Side-chain edits in a minibinder against an ABM domain-containing protein

The target is an ABM domain-containing protein from Bacillales.

Target sequence: MTNLVNNAILKAKAGHEEQLKAELVKMLEPSRNESGCIQYTLHESIEPGVFVFYEIWEDEAALEFHMNTPHFKSYRENIASLVDSREAFRLHKVEQ

Starting binder sequence: SPEARREREIFALEVLIYKYINEIQQFLKGAPHPEMSGELERLTAEFRRAKRAEDKEGLAEVARRLKALNERAAAHYMREEAKRQ

Co-folded model of the target and the binder:
């Protein structure tokens, strides 16, 4: 059984950094309450206006469910005018 | 290919199961029911075993039972909500 890592990287439009941050923070509790969520963490970059979600899911199906939740859909709607870009990468740990 | 079709079917069942589990949890958070909570816990364990085994038939059976539990939890929630009205 292989957990899935997902990184979502968001760049705020100039002047919308605090608004974006506030919307991103709202995702933490509902996402962490999902039964398939192992970890859901938000980081601010030292680069102004860049934020990263670091997520660990039980599997790809858990992440697929997450993307169809009402809180995910609301977040995507609410940030649409606040971001220059959003990218997400599904990742596996590179082992030594 | 048949293998790719099986993989897609397993994925779809797993997504559906996560949906039922999360919905039942929400209903029972709003209207607690210890017997249904215990049933959810047992079905979640069965889900994880079937997932590890890539057991499509087991996943389908768990999904069917979770669908039925979801309907019962929703009905229970509605009855408790009506009492608050």

Every structure described here, and every gain, loss or lack of change in binding, is a computational estimate rather than a measurement.

The first candidate is V15->I + Y18->F, and it is predicted to bind far more loosely than its parent, the starting design. In the parent's first helix, V15 rests against target A61 and E64, while Y18 lies across target G36, D59, A61, A62 and F65 and hydrogen-bonds to E58 and D59. The candidate has no reliable placement on the target. Losing the tyrosine hydroxyl may be responsible, but so may crowding by the larger isoleucine.

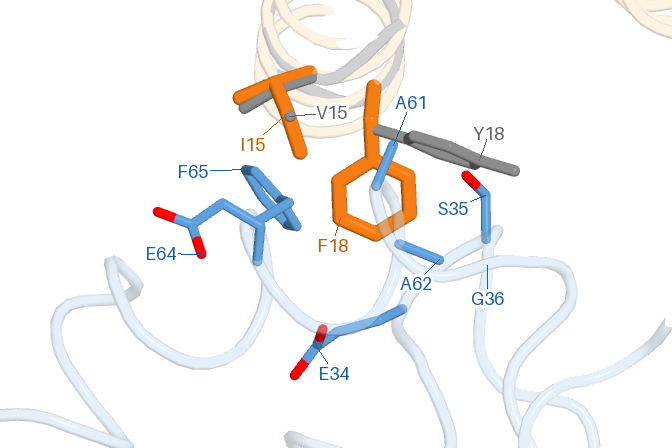
V15->I + Y18->F laid onto the parent's pose near target A61, A62, E64 and F65, with old side chains gray, new ones orange and target residues blue. Dashes in these pictures mark polar contacts in a single prediction; a bond that most other predictions lack is treated as absent in the text.

The predicted outcome of A4->E + M78->A is a more stable complex. Binder positions 4 and 78, in the first and third helices, make no lasting contact with the target before or after, so the contacts do not explain the gain, and neither edit can be credited alone. Both are carried forward in the new parent.

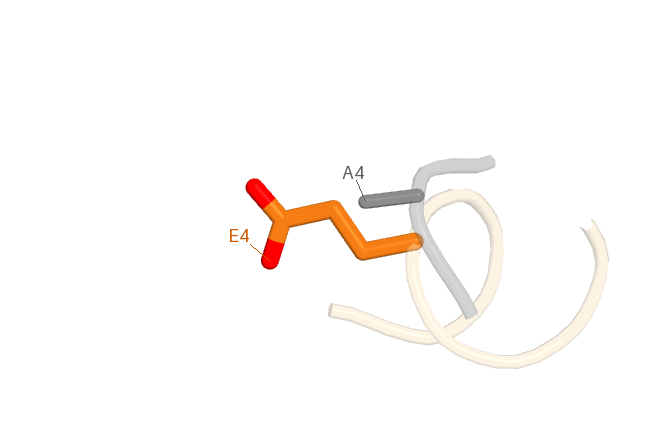
A4->E, with no target residue near enough to be drawn.

For Y18->M + K51->Y, the prediction is greatly reduced binding. The binder gives up the ring and hydroxyl of Y18 along with the charge of K51, which forms salt bridges from the second helix to target E58 and D59. No dependable bound structure emerges. Both edits remove partners of the same acidic pair, a plausible cause of the loss.

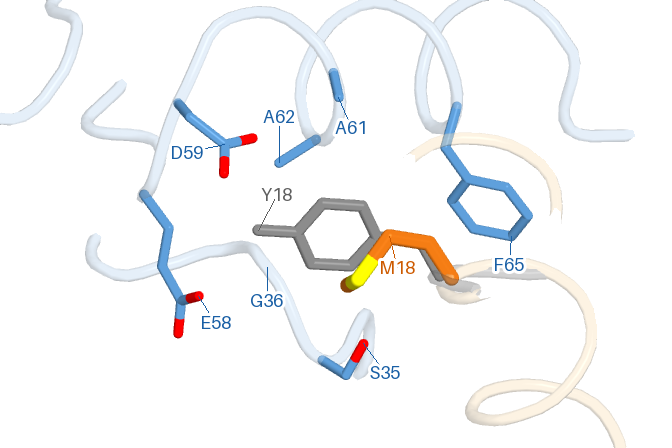
Y18->M overlaid on the parent's pose, with target E58, D59, A61 and F65.

F27->H leaves the binder about as potent as the parent in predicted binding. Neither side chain at this first-helix position keeps in contact with the target, which fits the neutral result. The parent retains F27.

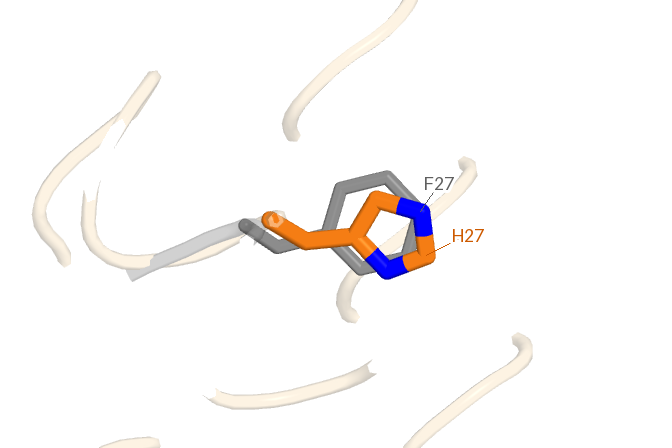
F27->H, with no target residue within drawing range.

The binder with K19->E should hold the target less avidly than the parent. Both side chains lean from the first helix onto target F65, so that contact survives. The charge reverses, however, and a carboxylate is probably less welcome than lysine beside an aromatic ring on an acidic surface.

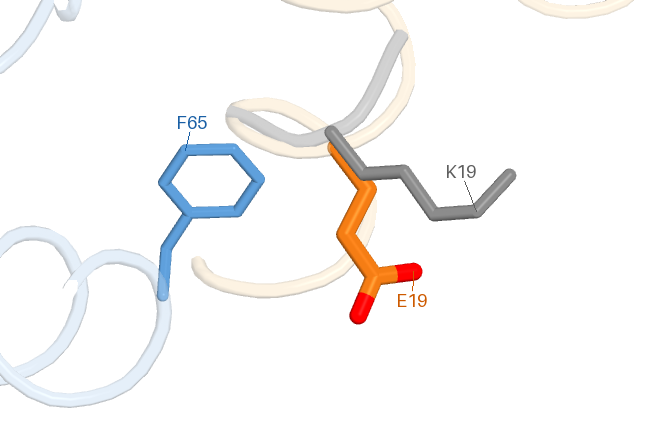
K19->E beside target F65.

With I21->Q under evaluation, the result is a far looser binder by prediction. In the parent, I21 of the first helix only grazes target S35, yet the glutamine variant cannot be placed with confidence. So slight a contact does not explain the loss. Perhaps the hydrophobic isoleucine supports the binder's own fold.

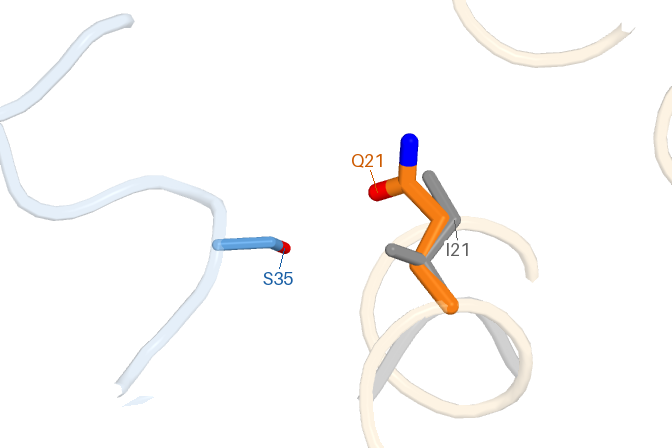
I21->Q superimposed on the parent's pose near target S35.

The computed effect of F11->Q is to destabilize the complex. In the first helix, binder F11 spreads over target E60, A61 and E64. Glutamine still touches A61 and gains a hydrogen bond to E64, but loses the packing against both glutamates. A new hydrogen bond, which must compete with water, apparently does not repay the loss of a broad nonpolar contact.

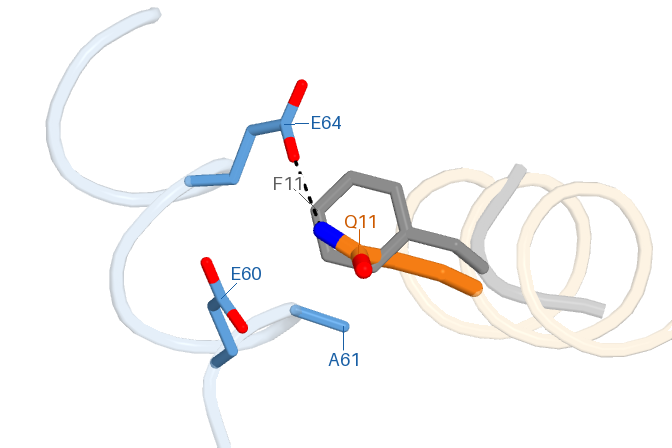
F11->Q with target E60, A61 and E64.

Next comes E14->K, and the prediction is enhanced binding. Binder E14, in the first helix, holds a negative charge close to target D59. Lysine removes that pairing and settles against target A61. It forms no salt bridge in this model, so relief of repulsion, perhaps helped by the new packing, is the likely benefit. This candidate becomes the parent.

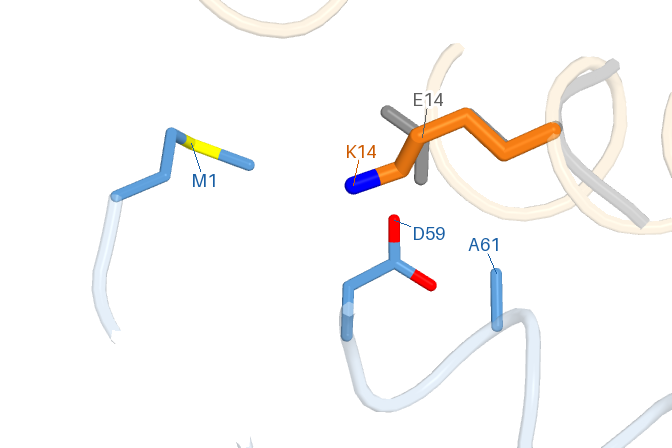
E14->K with target M1, D59 and A61.

N22->V is predicted to render the binder much less potent at binding the target. The parent's N22, in the first helix, touches target F65. Valine keeps that contact and adds target E34, while binder K14 gains a salt bridge to target D59. These additions do not account for a loss. Valine's branching next to the backbone may suit this helical site poorly.

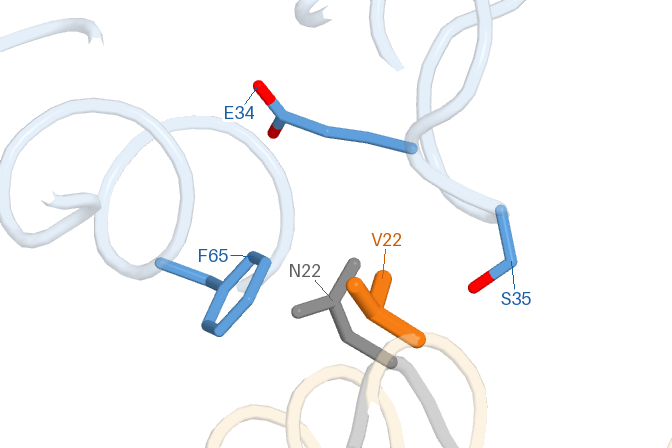
N22->V with target E34, S35 and F65.

A binder carrying F11->N + Y18->Q is expected to bind far less avidly than the parent. Smaller amides replace the rings that together cover target E60, A61, A62, E64 and F65, and no trustworthy pose remains. Lost aromatic packing is a reasonable explanation, though the share of each edit is unknown.

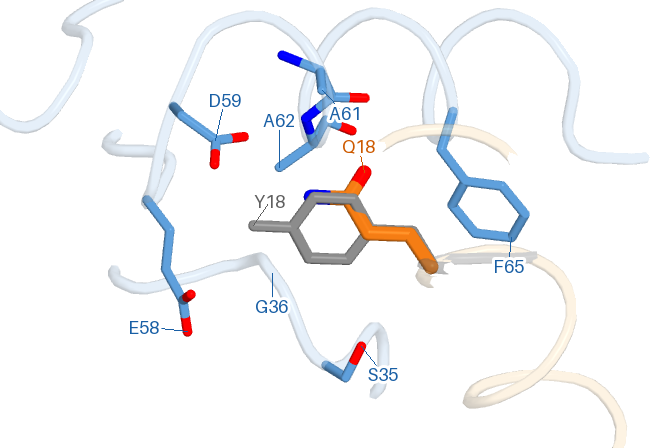
Y18->Q laid onto the parent's pose among target G36, E58, D59, A61, A62 and F65.

The pair under evaluation is K19->E + E54->R, and the modelled binding is far looser than the parent's. Binder K19 lies against target F65, and E54, in a loop, just brushes target M1. After the edits, the binder's position is uncertain. K19->E alone costs less in an earlier parent, which suggests that the arginine adds harm, but it is not tested separately.

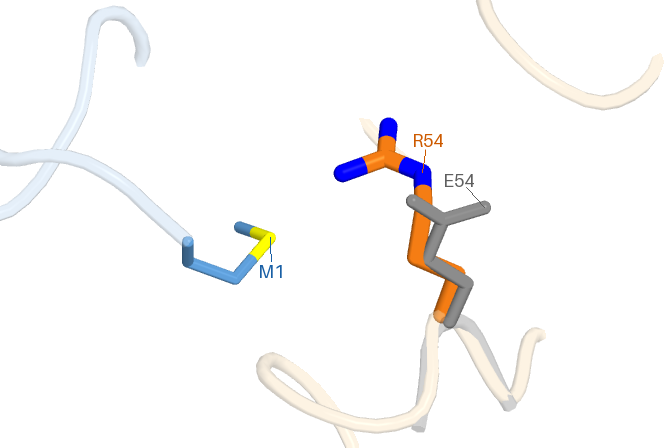
E54->R overlaid on the parent's pose near target M1.

The expected outcome of F11->V is a strongly destabilized complex. Where the binder's phenylalanine covers target E60, A61 and E64, valine scarcely reaches A61 and E64. Together with the glutamine result, this suggests that the position needs the reach and flat surface of a ring, and that hydrophobicity alone is insufficient.

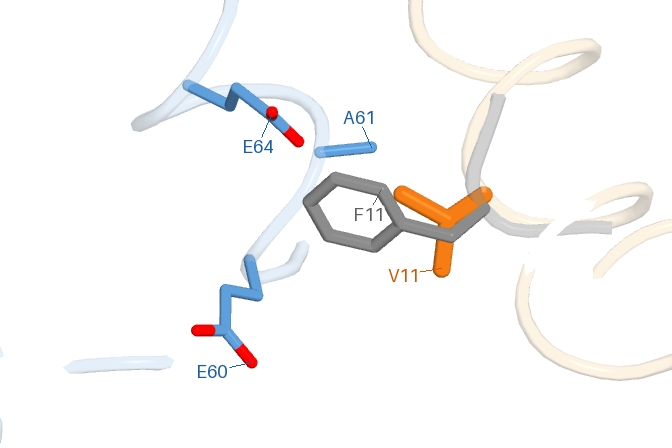
F11->V with target E60, A61 and E64.

Turning to K19->F + N22->Y, the prediction is essentially no change in binding. Both binder positions still meet target F65, and the tyrosine also reaches target P70, while binder Y18 loses its hydrogen bond to target E58. A neutral pair can mean two harmless edits or two opposing effects. The parent stays as it is.

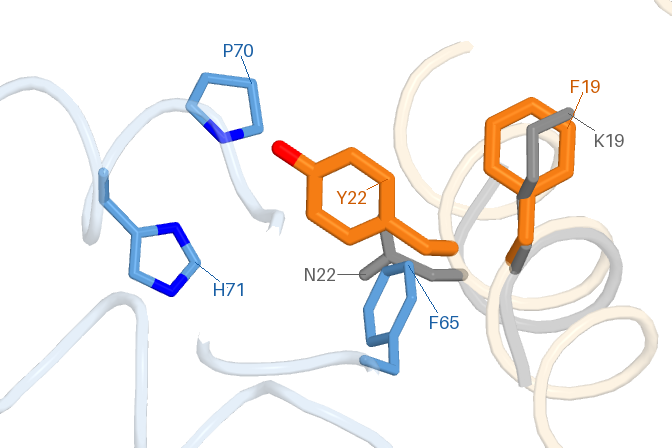
K19->F + N22->Y with target F65, P70 and H71.

K19->F alone makes the binder less potent in computed binding. Phenylalanine touches target F65 just as lysine does, so the contacts offer no clear cause. Since glutamate also fares worse here, lysine may be valuable for combining a flexible carbon chain with a positive charge near an acidic target surface.

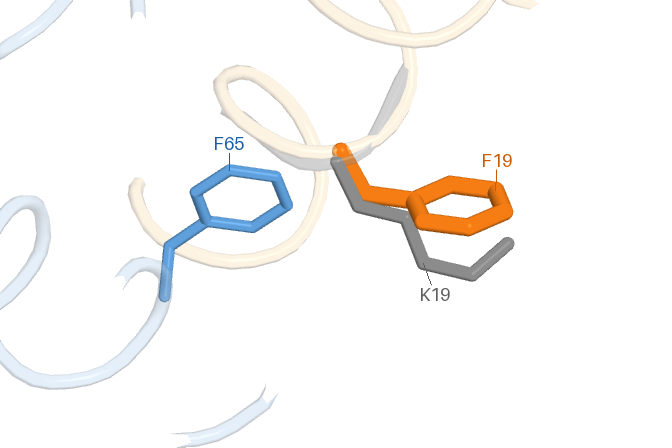
K19->F beside target F65.

With N22->Y alone, the binder should grip the target more avidly than the parent. Tyrosine keeps the contact with target F65 and extends to P70. Aromatic rings pack well against proline, and this seems to outweigh the lost hydrogen bond between binder Y18 and target E58. The neutral pair now reads as a gain at position 22 cancelled by a loss at 19. N22->Y joins the parent.

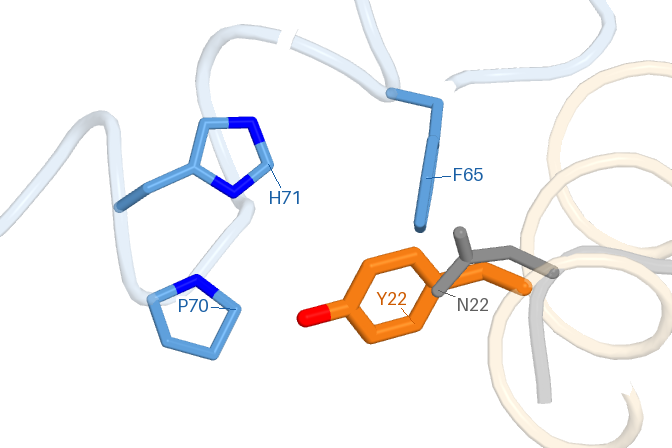
N22->Y with target F65, P70 and H71.

Here Y18->L + K19->F is evaluated, and it gives a far looser predicted binder than the parent. Leucine retains target A62 and F65 but loses G36, D59 and A61, including the hydrogen bond to D59. Binder F19 still touches F65, and K14 gains a salt bridge to target D59. K19->F is unfavorable on its own in an earlier parent, and the shrunken footprint at position 18 probably deepens the loss.

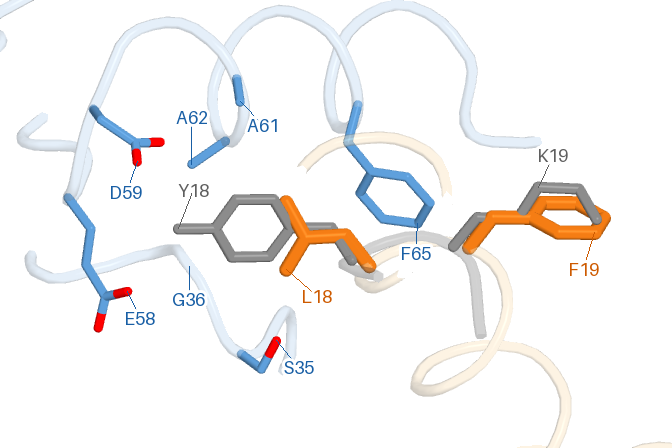
Y18->L + K19->F with target G36, D59, A61, A62 and F65.

The modelled outcome of K51->E is a severely destabilized complex. Binder K51 forms salt bridges with target E58 and D59 and also rests against D59. With glutamate there, no convincing bound arrangement is found, most likely because attraction to the acidic loop has become repulsion.

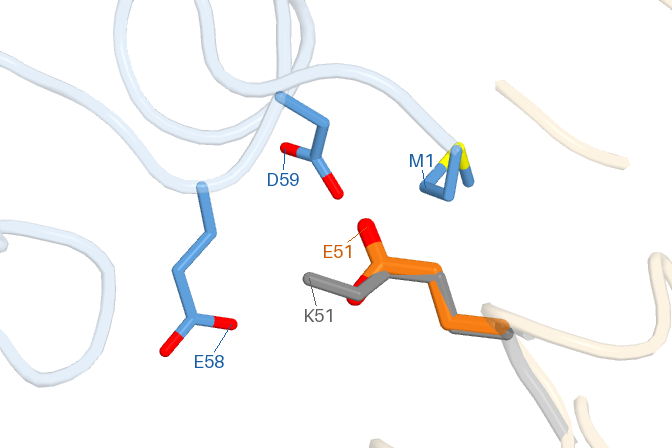
K51->E superimposed on the parent's pose with target M1, E58 and D59.

The best design overall carries A4->E + E14->K + N22->Y + M78->A. It is predicted to bind far better than the starting design, and its interface is modelled with confidence.

Final binder sequence: SPEERREREIFALKVLIYKYIYEIQQFLKGAPHPEMSGELERLTAEFRRAKRAEDKEGLAEVARRLKALNERAAAHYAREEAKRQ

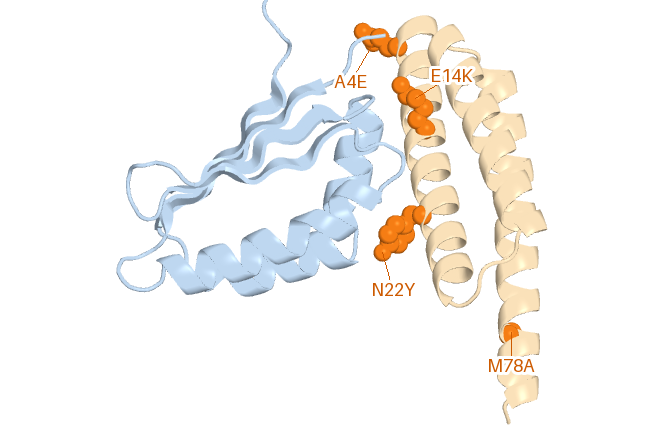
The whole final complex, with the target pale blue, the binder pale orange and the side chains that differ from the start as orange spheres.

The predictions favor a binder that lays aromatic side chains along the target's helical surface. Binder position 11 prefers a broad ring over target E60, A61 and E64, and tyrosine at 22 spans target F65 and P70. Between them, binder V15 touches target A61, E64 and F65, and Y18 combines wide packing with a hydrogen bond to target D59. Every candidate that replaces Y18 fares far worse, although each also carries a second edit.

The predictions also favor positive charge around the target's acidic loop. Binder R48, which is never edited, pairs with target E58, and K51 pairs with both E58 and D59. Lysine is preferred to glutamate at binder position 14, and to both glutamate and phenylalanine at 19. The binder changes to avoid are acids at 14, 19 or 51, smaller side chains at 11 and probably 18, valine at 22, and glutamine in place of I21, even though that isoleucine hardly meets the target.